A single histidine lies among the helices that form this binding site on actin-related protein 2/3 complex subunit 5, with hydrophobic side chains and charged groups around it. The binder is a nanobody, numbered sequentially along its chain, as is the target. Every structure and outcome here comes from computer prediction rather than laboratory measurement.

Target sequence: MLRAFHAALRNSPVNTKNQAVKERAQGVVLKVLTNFKSSEIEQAVQSLDRNGIDLLMKYIYKGFEKPTENSSAVLLQWHEKALAVGGLGSIIRVLTARKTV

Starting nanobody, the first baseline: QVQLVESGGGSVQAGGSLRLSCAASGRISSFNLVAWFRQAPGKERENVAVILIKFGRPYYAESVKGRFTISRDNAKNTVYLQMNSLKPEDTAVYYCAAVRFDFDDDDYDGEFFYWGQGTQVTVSS

Folding the sequences together gives this model.
Amino acid sequence: MLRAFHAALRNSPVNTKNQAVKERAQGVVLKVLTNFKSSEIEQAVQSLDRNGIDLLMKYIYKGFEKPTENSSAVLLQWHEKALAVGGLGSIIRVLTARKTV
Amino acid sequence: QVQLVESGGGSVQAGGSLRLSCAASGRISSFNLVAWFRQAPGKERENVAVILIKFGRPYYAESVKGRFTISRDNAKNTVYLQMNSLKPEDTAVYYCAAVRFDFDDDDYDGEFFYWGQGTQVTVSS
Repeated sequence: MLRAFHAALRNSPVNTKNQAVKERAQGVVLKVLTNFKSSEIEQAVQSLDRNGIDLLMKYIYKGFEKPTENSSAVLLQWHEKALAVGGLGSIIRVLTARKTV
Repeated sequence: QVQLVESGGGSVQAGGSLRLSCAASGRISSFNLVAWFRQAPGKERENVAVILIKFGRPYYAESVKGRFTISRDNAKNTVYLQMNSLKPEDTAVYYCAAVRFDFDDDDYDGEFFYWGQGTQVTVSS
């Protein structure tokens, strides 16, 4: 799980305008996030550096806007843990960034 | 074009309370979040509280946790900041900000952040 999590974030297509590529990457990330047990989320979040936290937050917010099959409940758990590490500043950085996922 | 108008600022003695309002000209349900910031003289602007509009989920800076409450009223297109147990350190201009981000339009270079004009809060000893 943790290796798949890091791999999904490492390969994020933030420098492309190809929406099909971005949507496929979002789908991969969301599937990885939903496969974690609730007890495992904190450790996974704590394994990320600041750039990783910001990237995870971008995927969380995109998933809030385009929910799938009750994904919002899972994403709220991830958001809570990510915010605990990244602080309120991470929210603003993510939502004002020029490049999106 | 969205406009945000803060109100409810003023002067109060330490230990007192104020309730700030942030009224939006459009539907607040269209925002990802609304946030309160503050800026004291000679200091950098800091984020005080955030509410995720879709879920009503609030988050706070440690310096205000337990004393401040952010809430929303979608019917009135308004976000509130209830400030209790005020301290002189809370003296600042308070700004509301809202974020609307369109994940489907990567070519849009317009504004994602909408700011109010600010409201002064002064807490005296």

## Trial 1: Positions 33 and 104

The nanobody receives isoleucine in place of Leu33, a CDR1 residue resting on target Leu95, and tyrosine in place of Asp104, a CDR3 residue salt-bridged to target Lys66. The pair is predicted to strengthen binding and becomes the baseline. Ile33 keeps the Leu95 contact, Tyr104 lies against Lys62 and Lys66, and the backbone of binder Phe103 gains a hydrogen bond to target Glu65. A ring may suit the lysines' long hydrocarbon stems, though either mutation could be responsible.

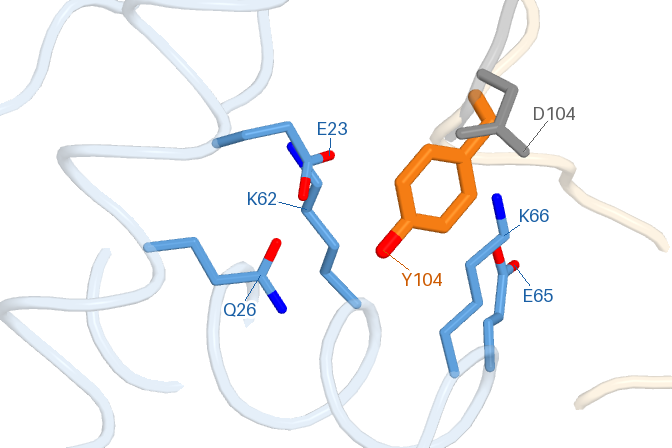
Tyrosine (orange) in place of Asp104 (gray), with target residues including Lys62 and Lys66 in blue. The close-ups each come from a single predicted structure, whose polar contacts are dashed; only those that persist from model to model count as bonds in the text.

## Trial 2: Positions 52 and 106

Glutamine goes in place of CDR2's Leu52, which touches target Tyr61, Phe64 and His79, and glutamate in place of CDR3's Asp106, which hydrogen-bonds to target Gln19. Predicted binding weakens sharply, and the model finds no reliable arrangement. A polar amide may suit that aromatic cluster poorly.

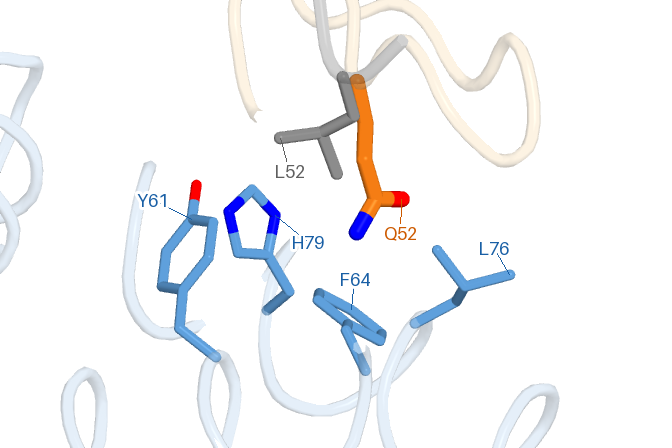
Glutamine in place of Leu52, near target Tyr61, Phe64 and His79.

## Trial 3: Positions 54 and 104

This trial puts arginine in place of CDR2's Lys54, which hydrogen-bonds to the backbone of target Phe64, and serine in place of Tyr104, which lies against the two lysines. The variant ranks lower. Arg54 only grazes target Phe64 and Pro67, Ser104 has no lasting partner, and Phe103 loses its backbone hydrogen bond. Serine is probably too short to replace the ring.

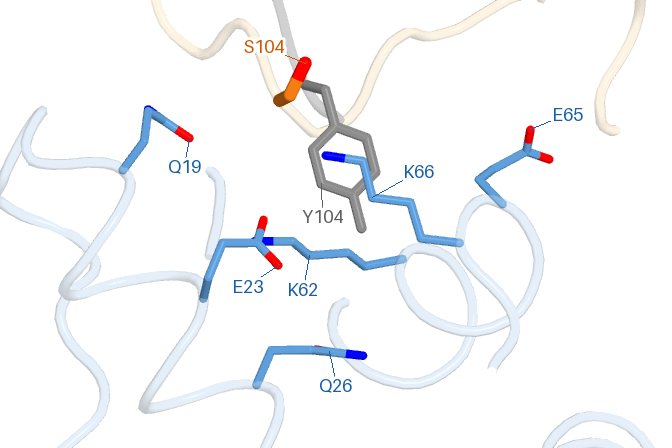
Serine in place of Tyr104, with target Lys62, Glu65 and Lys66.

## Trial 4: Positions 57 and 103

Binder Arg57, in CDR2, touches Leu76 and forms a salt bridge with Glu80, while Phe103 nestles among target Tyr61, Lys62, Glu65, Leu95 and Thr100. Asparagine in place of Arg57 and aspartate in place of Phe103 are predicted to destabilize the complex greatly. No dependable pose emerges. Aspartate would remove a broad nonpolar surface and bring negative charge near Glu65.

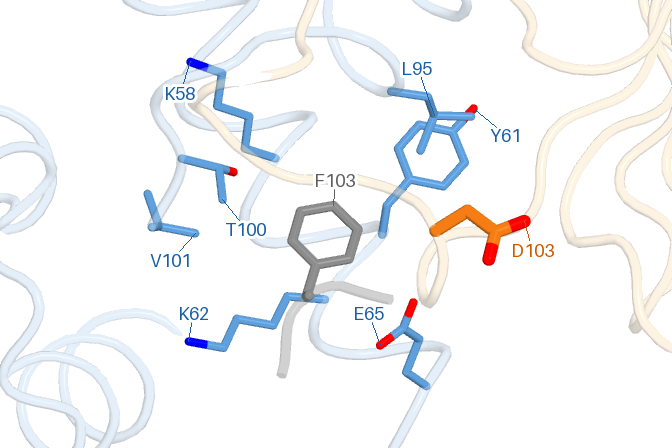
Aspartate in place of Phe103, overlaid on the baseline pose beside target Tyr61, Glu65 and Leu95.

## Trial 5: Positions 52 and 103

The same aromatic cluster now meets isoleucine in place of Leu52, and Phe103's pocket meets tryptophan in place of Phe103. Together they are expected to hurt. Ile52 retains only target Phe64. Trp103 reaches Lys58 but loses Leu95 and the backbone hydrogen bond. Both sites seem sensitive to shape as well as hydrophobicity.

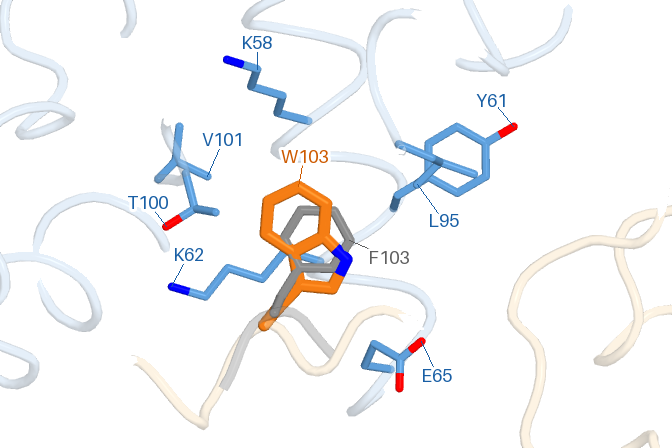
Tryptophan in place of Phe103, among target Lys58, Tyr61, Glu65 and Leu95.

## Trial 6: Positions 106 and 113

CDR3 takes histidine in place of Asp106, the partner of target Gln19, and leucine in place of Phe113, which leans on target Ile92. These mutations are predicted to boost binding and are carried forward. His106 both hydrogen-bonds to Gln19 and presses against it, while Leu113 keeps Ile92. Tyr104 gains a hydrogen bond to target Glu23, and Phe103 reaches Val101, suggesting a better-seated loop.

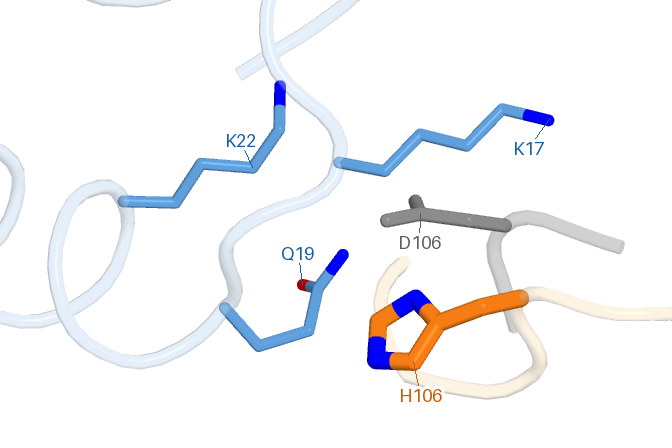
Histidine in place of Asp106, near target Lys17, Gln19 and Lys22.

## Trial 7: Positions 106 and 113 again

Leucine in place of His106 and tyrosine in place of Leu113 alter the side chains facing target Gln19 and Ile92. This design ranks far lower. Leu106 shifts to Lys17 and Lys22, and Tyr113 leaves Ile92, merely brushing Thr96. Leucine's side chain cannot hydrogen-bond, and tyrosine's hydroxyl may fit the nonpolar patch badly.

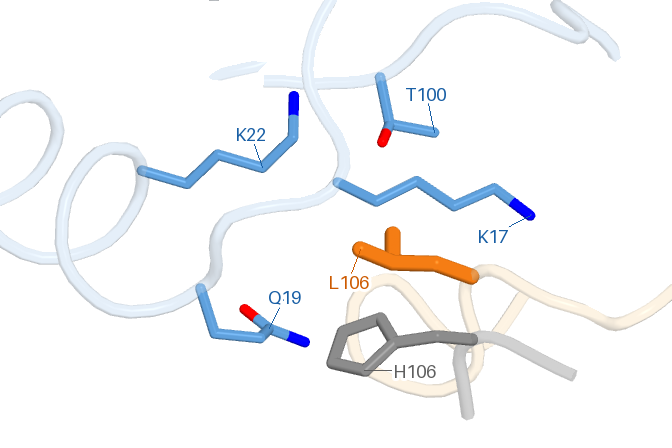
Leucine in place of His106, with target Lys17, Gln19 and Lys22.

## Trial 8: Positions 101 and 104

In CDR3, Phe101 rests on target Thr100, and Tyr104 spans Glu23, Lys62, Glu65 and Lys66. Asparagine in place of each is predicted to diminish binding severely. Asn101 scarcely reaches Glu65, Asn104 holds no consistent contact, and Phe103 loses part of its grip. Small amides probably cannot cover the surface the rings did.

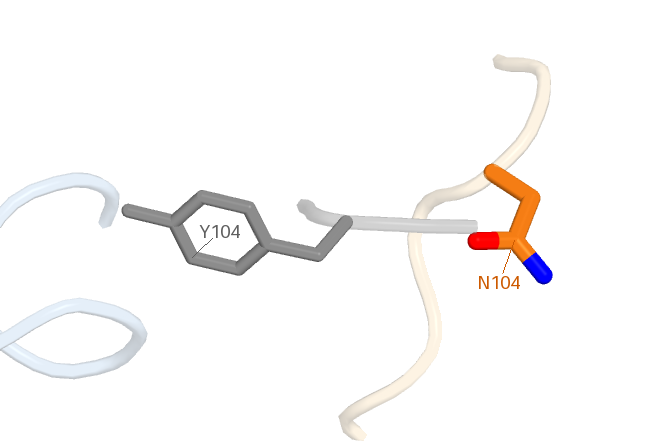
Asparagine in place of Tyr104, with the baseline binder overlaid on the new pose and no target residue close enough to draw.

## Trial 9: Positions 103 and 104

Tyrosine in place of Phe103, in the pocket by target Tyr61 and Leu95, accompanies asparagine in place of Tyr104, beside the lysines. The pair is expected to hurt badly, and the binder's placement becomes uncertain. Since Asn104 also appears in the previous trial, the added hydroxyl at 103 cannot be singled out.

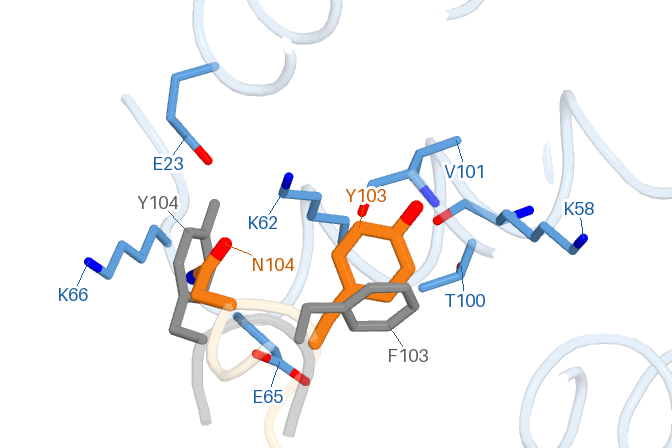
Tyrosine in place of Phe103 and asparagine in place of Tyr104, overlaid on the baseline pose near target Lys62, Glu65 and Lys66.

## Trial 10: Positions 103 and 106

The pocket is offered arginine in place of Phe103, and target Gln19 is offered glycine in place of His106. The complex is predicted to be much less stable. Arg103 finds no steady partner, Gly106 hardly meets Gln19, and Tyr104 lets go of Glu23. The nearby Glu65 apparently does not make positive charge a substitute for a ring.

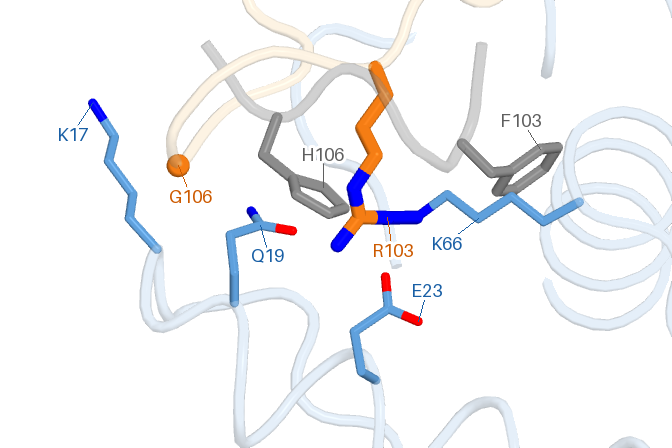
Arginine in place of Phe103 and glycine in place of His106, with the baseline binder overlaid on the new pose near target Gln19 and Glu23.

## Trial 11: Positions 57 and 104

Glutamate goes in place of Arg57, which now only skims target Leu76, and alanine in place of Tyr104, with its four charged neighbors. The variant ranks far lower and has no trustworthy pose. Alanine would give up the ring's contacts, and Glu57 might be repelled by target Glu80.

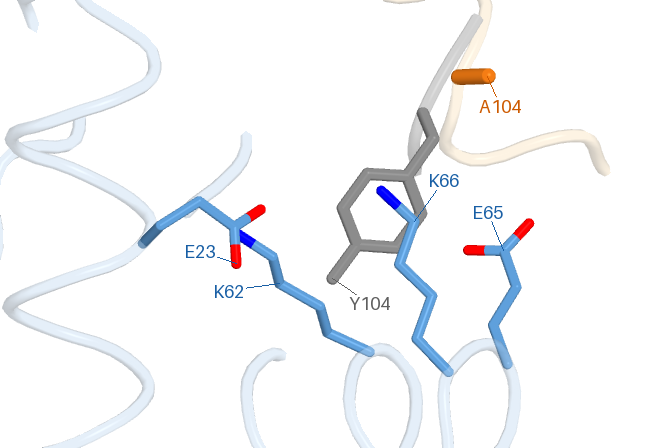
Alanine in place of Tyr104, with target Glu23, Lys62, Glu65 and Lys66.

## Trial 12: Positions 101 and 104

Here the mutations are tyrosine in place of Phe101, on target Thr100, and glutamate in place of Tyr104, between the target's lysines and glutamates. They are predicted to weaken binding greatly. Tyr101 makes only glancing contact with Thr100, Glu104 retains just Lys66, and Phe103 loses Leu95 and its backbone hydrogen bond. An acid may be a poor match for a patch carrying both charges.

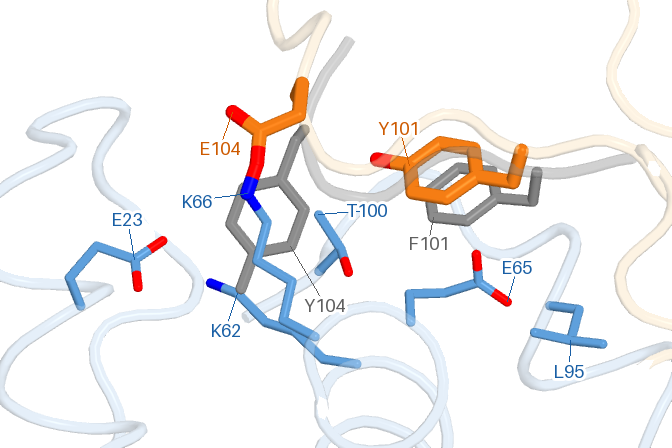
Glutamate in place of Tyr104 and tyrosine in place of Phe101, near target Lys66 and Thr100.

## Trial 13: Positions 108 and 112

CDR3 receives lysine in place of Tyr108, which has no regular target contact, and tyrosine in place of Phe112, which touches target Thr96. The design ranks higher and becomes the baseline. Yet Lys108 sits near the like charge of target Lys17, Tyr112 has no stable partner, and His106 loses Gln19. The contacts do not explain this gain.

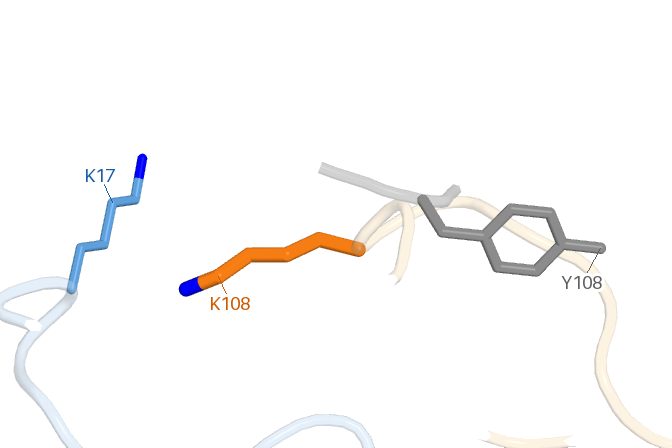
Lysine in place of Tyr108 near target Lys17, with the earlier binder overlaid on the new pose.

## Trial 14: Positions 50 and 103

Proline in place of CDR2's Val50, which touches target Ile91, joins leucine in place of Phe103, the pocket's occupant. Binding is predicted to diminish steeply, with no convincing pose. Proline may distort the binder's strand, and leucine may underfill the pocket.

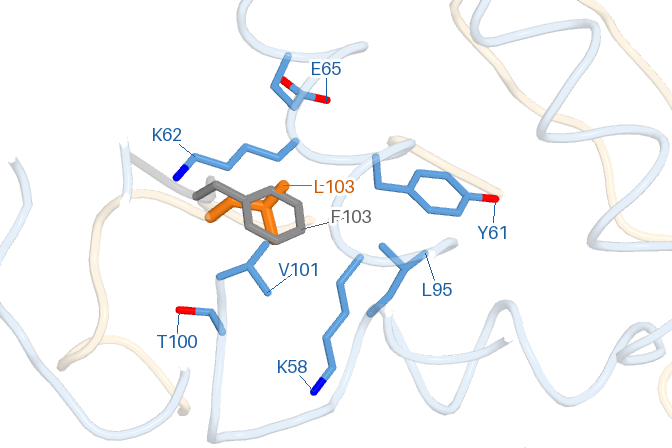
Leucine in place of Phe103, among target Tyr61, Lys62, Glu65 and Leu95.

## Trial 15: Positions 54 and 57

CDR2 takes aspartate in place of Lys54, bonded to the backbone of target Phe64, and isoleucine in place of Arg57, loosely touching Leu76 and Glu80. The predicted destabilization is large, and the pose is unresolved. Removing two positive charges and adding a negative one probably disfavors a surface bearing Glu65 and Glu80.

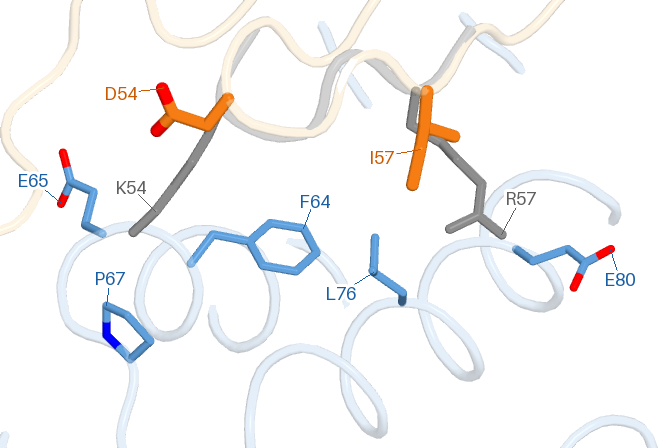
Aspartate in place of Lys54 and isoleucine in place of Arg57, near target Phe64, Glu65 and Glu80.

## Trial 16: Positions 33 and 50

Binder Ile33 contacts target Ile91 and Leu95, and Val50 shares Ile91. Methionine in place of Ile33 and glycine in place of Val50 are expected to hurt greatly. The model cannot place this variant with confidence. Glycine would leave a gap that flexible methionine may not fill.

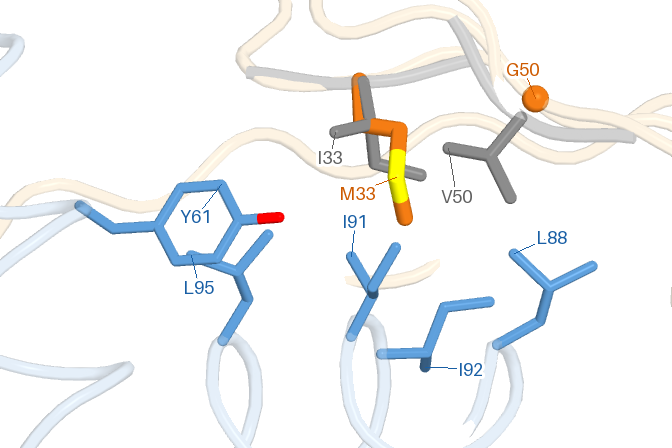
Methionine in place of Ile33 and glycine in place of Val50, overlaid on the baseline pose near target Ile91 and Leu95.

## What the target wants

The best design, from trial 13, carries Ile33, Tyr104, His106, Lys108, Tyr112 and Leu113. It ranks far above the start, with a confidently modelled interface.

Final sequence: QVQLVESGGGSVQAGGSLRLSCAASGRISSFNIVAWFRQAPGKERENVAVILIKFGRPYYAESVKGRFTISRDNAKNTVYLQMNSLKPEDTAVYYCAAVRFDFYDHDKDGEYLYWGQGTQVTVSS

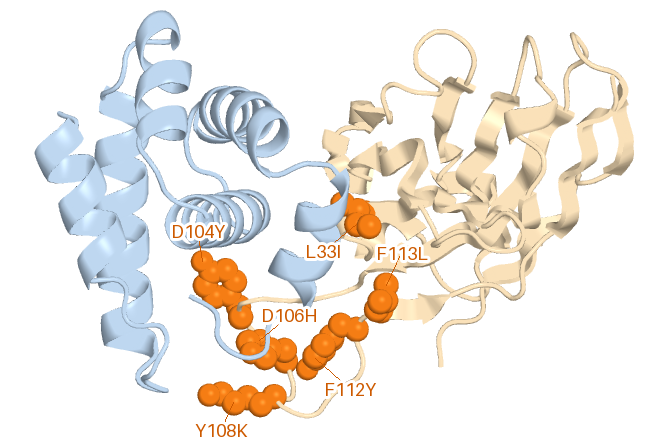
The final complex, with the target pale blue, the binder pale orange and the changed side chains as orange spheres.

The predictions favor two neighboring rings in CDR3: Phe103 in the pocket by target Tyr61 and Leu95, and Tyr104 across Lys62 and Lys66, hydrogen-bonded to Glu23. They also favor nonpolar binder residues Ile33, Val50 and Leu113 on target Ile91, Ile92 and Leu95, and Phe101 on Thr100. In CDR2, Leu52 fits the target's aromatic cluster and Lys54 bonds to its backbone, while the untested Phe55 and Tyr59 cover Leu76 and His79.

The predictions disfavor replacing Phe103, shrinking Tyr104, stripping positive charge from CDR2, and putting glycine or proline at binder position 50. Because every mutation comes with a partner, these preferences remain inferences about individual positions.